Reshaping a minibinder for a CheY-like receiver domain

The starting design is a 78-residue helical minibinder that lays its second helix across its target, a CheY-like response regulator receiver domain from Nitrobacteraceae.

Target sequence: MDLQRVLGMMMISKSKAIFIVDDNPSMLKGMKRLLRVHGFNVTLFDSSAALLGHADFDDAFCVILDIDLNNESGIDLHRQLAGRGVKLPVIFITGNDSDANRSAAIDSRCIAYLTKPFSARSLIESVKKARRASF

Starting design: MEETKEAAEALFELIETALEKIEDNPDAESEFYRDKYELLEELYFELAMEFANSKNPEEIERLVRSAKRLIIAILARI

Co-folded model of the target and the binder:
Amino acid sequence: MDLQRVLGMMMISKSKAIFIVDDNPSMLKGMKRLLRVHGFNVTLFDSSAALLGHADFDDAFCVILDIDLNNESGIDLHRQLAGRGVKLPVIFITGNDSDANRSAAIDSRCIAYLTKPFSARSLIESVKKARRASF
Amino acid sequence: MEETKEAAEALFELIETALEKIEDNPDAESEFYRDKYELLEELYFELAMEFANSKNPEEIERLVRSAKRLIIAILARI
């Protein structure tokens, strides 16, 4: 196996994914399908614990966080990631738009804050913005 | 609301059928098929999003009607 083959294999393996955290299975499925048809790799997590247990955040170029996780906040999850030194662009989604949630998202310097129901285009555009910011 | 839910579930199944038909049957108008595939996936997403998050049954019912027309029009051409 020569060096050019190894470099080609490394280039393919460097394709980074979108991480999505939402405890609603239908939302996870819908977002994964939409993003995959637009050419993105996607990894799903159904809880904050599932994401925090993940070993390698270098596999992602952004994270989509539902603010309304079961008895938890996606804002708090983002803070925990930051406390671990994880520097991923974040896109927040929420079914509960409030001044508190919006202010917290703005303070985090997120890529986007999307209120449910949101359009397919708004999600795709937010992810493309996050990809550009990850460079 | 129960009839709207059943109508929405029937549309999800119809979209899956249309997607499978496109996957099995590529032809000389592959840009056409790719455009319809993306449109069907976006429609699936919009239906799922509204059904999961909307509290207005009239908005859901309007979406179901317009989605049905669009899906039927796509199926007639694939």
């Amino acid at each position: 196996m020569d060096l050019q083959r190894v470099l080609g294999m490394m280039m393919i393996s460097k394709s980074k994914a979108i991480f999505i955290v939402d405890d609603n299975p239908s939302m996870l499925k819908g977002m994964k399908r939409l993003l995959r048809v637009h050419g993105f790799n996607v990894t799903l997590f159904d809880s904050s614990a599932a994401l925090l247990g993940h070993a390698d955040f270098d596999d992602a170029f952004c994270v989509i966080l539902d603010i309304d996780l079961n008895n938890e906040s996606g804002i708090d999850l983002h803070r925990q990631l930051a406390g671990r030194g994880v520097k991923l662009p974040v896109i927040f989604i929420t079914g509960n738009d409030s001044d508190a949630n919006r202010s917290a998202a703005i303070d985090s310097r997120c890529i986007a804050y999307l209120t449910k129901p949101f359009s397919a285009r708004s999600l795709i555009e937010s992810v493309k913005k996050a990809r550009r910011a990850s460079f | 609301m129960e009839e709207t839910k059943e109508a929405a579930e029937a549309l999800f199944e119809l979209i899956e059928t249309a997607l499978e038909k496109i996957e099995d049957n590529p032809d000389a108008e592959s840009e056409f098929y790719r455009d319809k595939y993306e449109l069907l996936e976006e429609l699936y997403f919009e239906l799922a999003m509204e059904f999961a998050n909307s509290k207005n049954p009239e908005e859901i019912e309007r979406l179901v009607r317009s989605a049905k027309r669009l899906i039927i029009a796509i199926l007639a051409r694939i």

At the centre, binder Phe45 sits among target Gly30, Met31, Leu34, Phe118, Ala120 and Leu123. On one side, binder Glu16 and Glu41 form salt bridges with target Arg33. On the other, binder Met49, Glu50 and Asn53 meet the target loop around Pro117.

Each trial mutates the parent, the best binder so far. All structures and effects on binding are computed, and none has been tested experimentally.

Trial 1. Glu41 to Phe, Tyr44 to Gly and Phe45 to His make predicted binding weaker. The variant has no reliable pose, but a likely cause is that it removes two partners of target Arg33 and puts a polar ring at the hydrophobic centre.

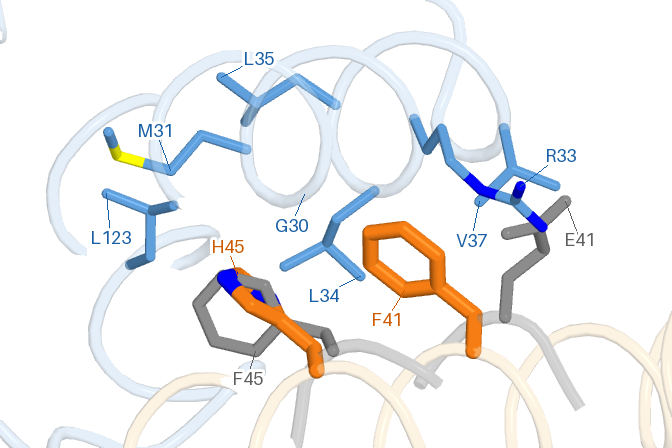
Phe45 to His and Glu41 to Phe, overlaid on the parent's pose near target Met31, Arg33 and Leu34, with old side chains gray, new ones orange and target residues blue. The close-ups each come from a single predicted structure, whose polar contacts are dashed; the description keeps to bonds found in a majority of the models.

Trial 2. With Glu16 to Asp, Glu41 to Lys and Glu42 to Thr, the modelled interaction gets much weaker. No dependable pose emerges. Of the two acids paired with target Arg33, one is shortened and the other turns positive, which could repel the arginine.

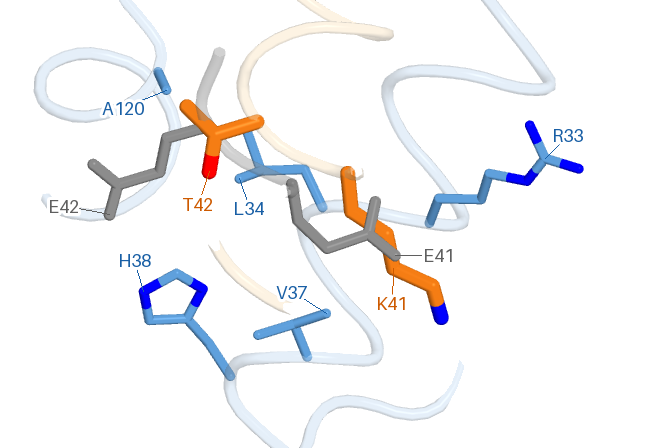
Glu41 to Lys and Glu42 to Thr beside target Arg33, Val37 and Ala120.

Trial 3. Met49 to Gln, Ala52 to Glu and Asn53 to Val are expected to enhance affinity greatly. Gln49 still lies against target Met27 and Pro117, and its amide adds a hydrogen bond to the backbone of target Phe118. Where alanine had no steady contact, Glu52 forms a salt bridge with target Lys116 and a hydrogen bond with Asn24, apparently outweighing repulsion from the target's nearby Asp22 and Asp66. Val53 stays against that lysine. This becomes the parent.

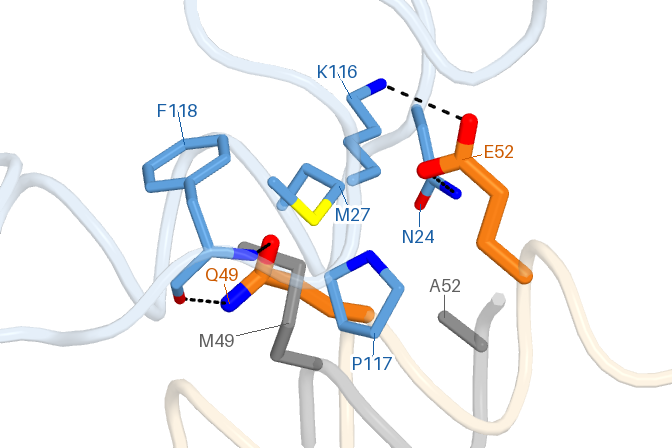
Met49 to Gln and Ala52 to Glu with target Asn24, Met27, Lys116 and Phe118.

Trial 4. After Glu16 to Arg, Glu42 to Lys and Phe45 to Tyr, predicted binding is much weaker. The pose is uncertain. Glu16 pairs with target Lys29 in this parent, so reversing its charge plausibly hurts, as might burying a hydroxyl at the centre.

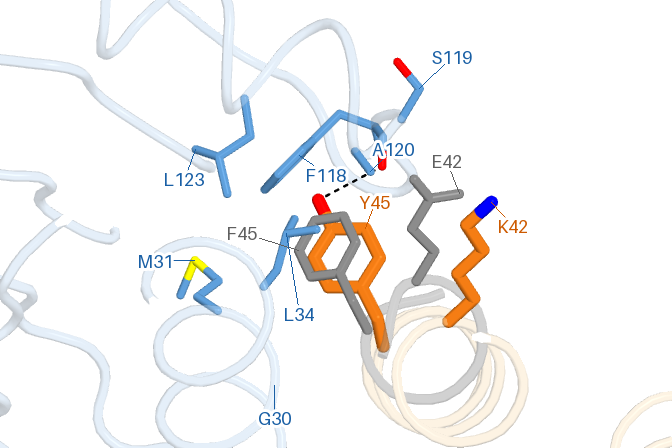
Phe45 to Tyr and Glu42 to Lys near target Met31, Leu34 and Ala120.

Trial 5. Glu38 to Pro, Tyr44 to Glu and Glu52 to Arg are expected to reduce affinity sharply. The binder cannot be placed with confidence. Proline may distort its contact helix, and Arg52 would offer a like charge to target Lys116.

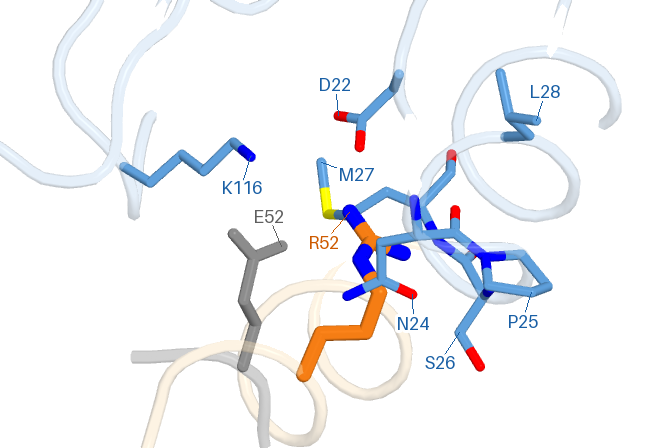
Glu52 to Arg, overlaid on the parent's pose near target Asp22, Asn24 and Lys116.

Trial 6. Leu19 to Ala and Glu41 to Ile weaken the modelled interaction. Position 19 only grazes target Arg33 either way. Ile41 reaches target Leu34 but cannot keep the salt bridge to Arg33, and binder Phe45 loses some packing, either of which may contribute.

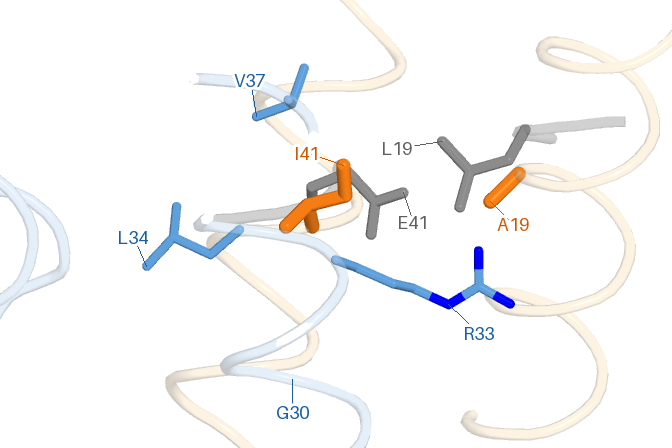
Glu41 to Ile and Leu19 to Ala with target Arg33, Leu34 and Val37.

Trial 7. With Glu41 to Gln, Tyr44 to Lys and Ala48 to Ile, predicted binding is weaker. Target Arg33 loses its salt bridge and faces binder Lys44, probably an unfavourable exchange. The pose shifts, position 48 leaves target Met27, and binder Glu16 parts from target Lys29.

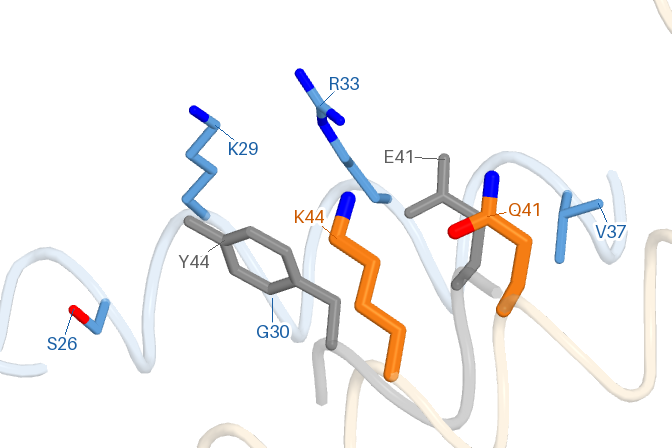
Glu41 to Gln and Tyr44 to Lys around target Lys29, Arg33 and Val37.

Trial 8. Glu42 to Tyr and Val53 to Gln are expected to reduce affinity. Tyr42 adds contact with target Leu34 and a hydrogen bond to His38, while Gln53 remains on target Lys116. Contacts with target Val37, Pro117 and Leu123 are lost elsewhere, suggesting a poorer overall fit.

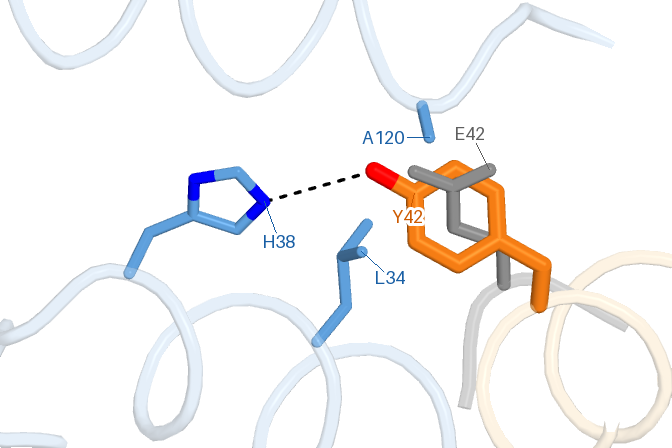
Glu42 to Tyr beside target Leu34, His38 and Ala120.

Trial 9. Phe12 to Tyr, Tyr37 to His and Gln49 to Met leave the modelled interaction much weaker. Tyr12 loses a marginal contact, and His37 stays on target Val37. Met49 fits against the loop but gives up the hydrogen bond to target Phe118, a likely cause, though not tested alone.

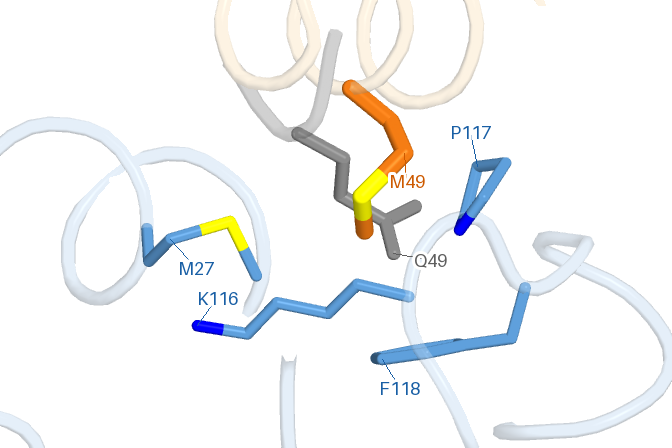
Gln49 to Met with target Met27, Lys116, Pro117 and Phe118.

Trial 10. With Glu29 to Gly and Phe45 to Leu, predicted binding is stronger. Leu45 keeps target Gly30 and Met31 and adds Met27, while releasing Leu34, Phe118, Ala120 and Leu123. The smaller side chain may seat more easily, though Gly29, in a binder loop without steady target contact, could also matter. Both mutations carry forward.

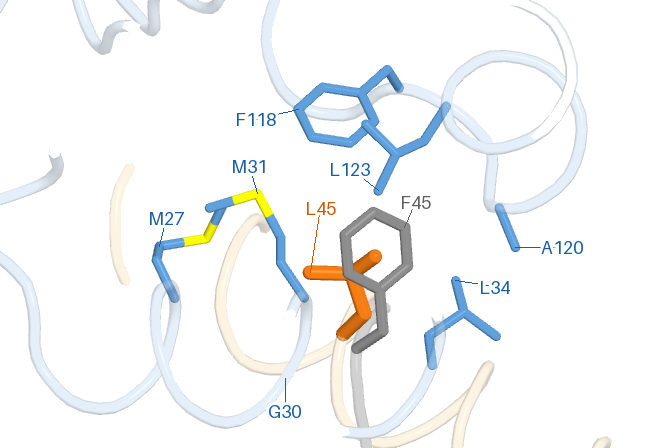
Phe45 to Leu among target Met27, Gly30, Met31 and Leu34.

Trial 11. Glu2 to Lys, Tyr37 to Lys and Tyr44 to Glu make predicted binding weaker. Position 2 makes no lasting contact, and Lys37 only brushes target Val37, where the ring had rested. Glu44 gains a salt bridge to target Arg33 as binder Glu41 loses its own, so the acids may compete.

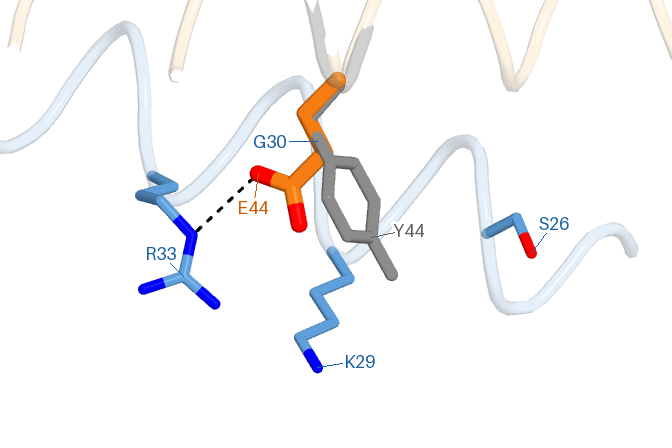
Tyr44 to Glu near target Lys29, Gly30 and Arg33.

Trial 12. Glu41 to Asp, Tyr44 to Asn and Leu45 to Tyr are expected to reduce affinity greatly. There is no trustworthy pose to inspect. Aspartate may fall short of target Arg33, asparagine offers less packing surface, and tyrosine may crowd the centre.

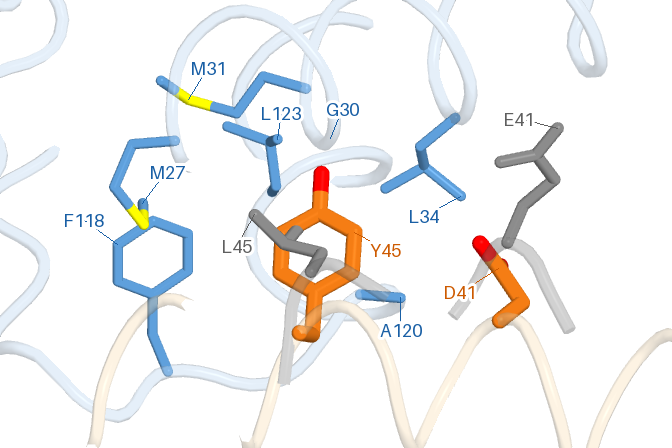
Leu45 to Tyr and Glu41 to Asp with target Met27, Met31 and Leu34.

Trial 13. After Glu41 to Leu and Leu45 to Phe, the modelled interaction gets weaker. Leu41 lies against target Arg33 and Leu34, while binder Glu20 and Glu23 take over pairing with the arginine. Binder positions 45 and 48 both lose target Met27, which may outweigh those gains.

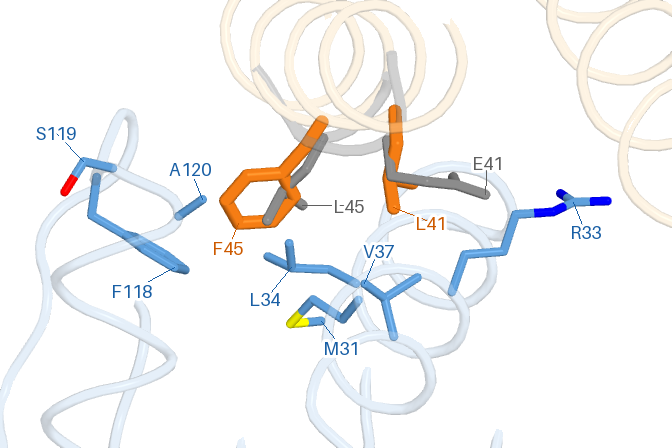
Leu45 to Phe and Glu41 to Leu near target Met31, Arg33, Leu34 and Phe118.

Trial 14. With Leu19 to Glu and Leu45 to Tyr, predicted binding is much weaker. The new contacts alone do not explain this: Glu19 pairs with target Arg33, and Tyr45 packs widely and hydrogen-bonds to the backbone of target Phe118. Possible costs are position 45 leaving target Met27 and binder Gln49 losing its packing against Phe118.

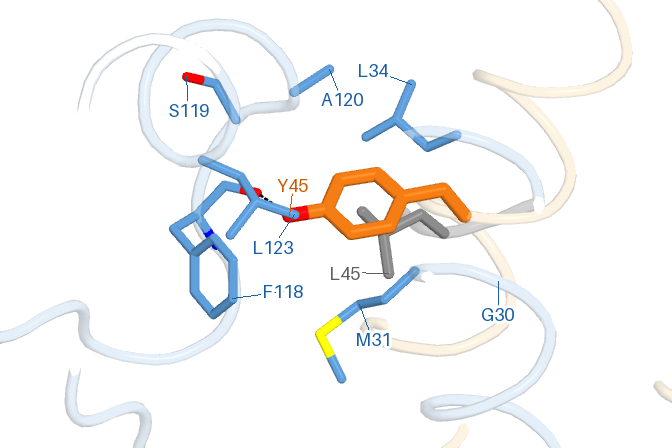
Leu45 to Tyr among target Met31, Leu34, Phe118 and Leu123.

Trial 15. Glu38 to Leu, Leu45 to Ile and Val53 to Leu leave predicted binding essentially unchanged. Ile45 touches the same residues as leucine. Leu38 gives up a hydrogen bond to target His38, and Leu53 reaches target Pro117 as binder Glu50 leaves it. The parent stays.

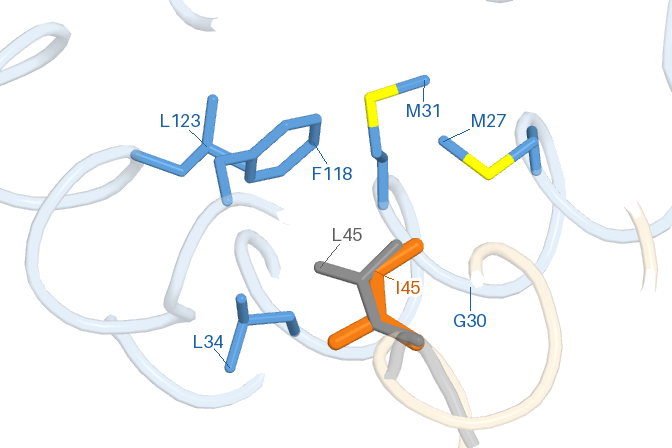
Leu45 to Ile beside target Met27, Gly30 and Met31.

Trial 16. With Tyr37 to Val and Tyr44 to Trp, the modelled interaction stays about the same. Trp44 adds contact with target Arg33 and a hydrogen bond to the backbone of target Ser26. Looser packing at binder positions 37 and 45 may cancel this. Neither mutation is kept.

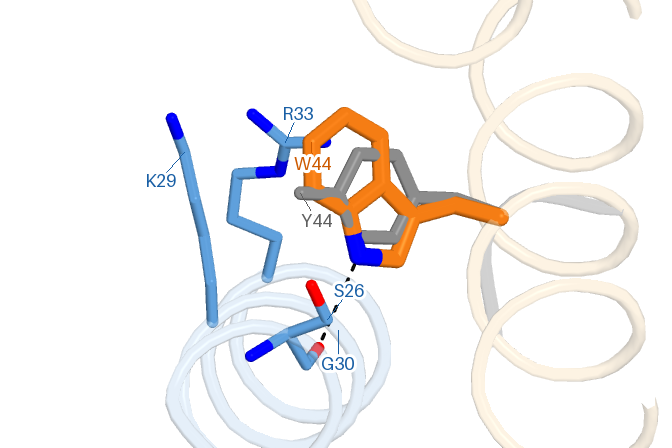
Tyr44 to Trp with target Ser26, Lys29, Gly30 and Arg33.

Trial 17. Glu38 to Leu, Glu41 to Val and Tyr44 to Glu are expected to enhance affinity. Glu44 takes over the salt bridge to target Arg33, Val41 rests on target Arg33 and Leu34, and binder Leu19 closes against the arginine. Leu38 trades its hydrogen bond for glancing contact. Set beside trials 6 and 11, this suggests that a hydrophobic 41 and an acidic 44 work as a pair. All three mutations are kept.

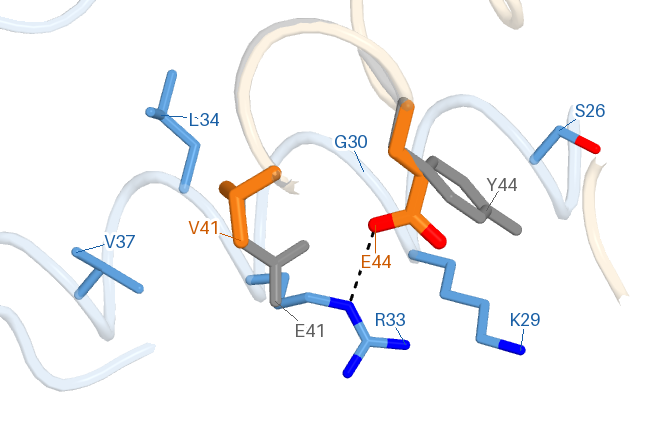
Tyr44 to Glu and Glu41 to Val around target Gly30, Arg33 and Leu34.

The best design comes from trial 17 and includes the mutations of trials 3 and 10. Its interface is confidently modelled, and its predicted binding is much stronger than the starting design's.

Final design: MEETKEAAEALFELIETALEKIEDNPDAGSEFYRDKYLLLVELELELAQEFEVSKNPEEIERLVRSAKRLIIAILARI

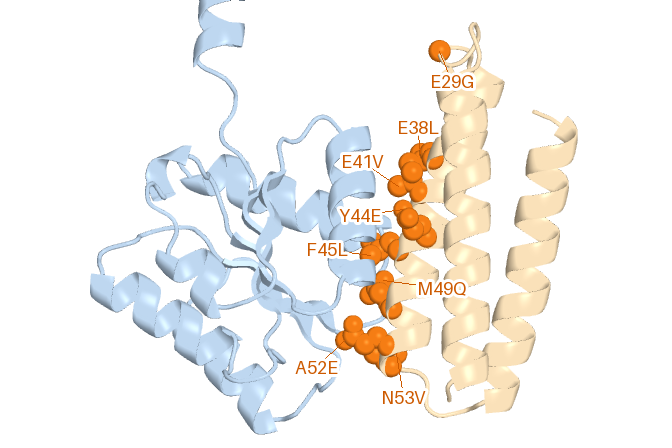
The final complex, with the target pale blue, the binder pale orange and side chains that differ from the start as orange spheres.

What does this target want? Because the mutations come in groups, individual roles remain inferences. At binder position 45, the predictions favor a medium aliphatic side chain, leucine or perhaps isoleucine, against target Met27, Gly30 and Met31. Toward the target's loops, they favor Gln49 bonding to the backbone of target Phe118, Glu52 pairing with target Lys116 and Asn24, and a hydrophobic residue at 53. Around target Lys29 and Arg33, they favor acids at binder positions 16 and 44, supported by nonpolar packing from Leu19 and Val41, with binder Tyr37 covering target Val37.

The predictions argue against positive charges facing the target's Lys29, Arg33 or Lys116, proline in the contact helix, and tyrosine or histidine at binder position 45. They also discourage removing the acid at 41 without supplying one at 44, and adding bulk that gains a local contact while loosening its neighbours.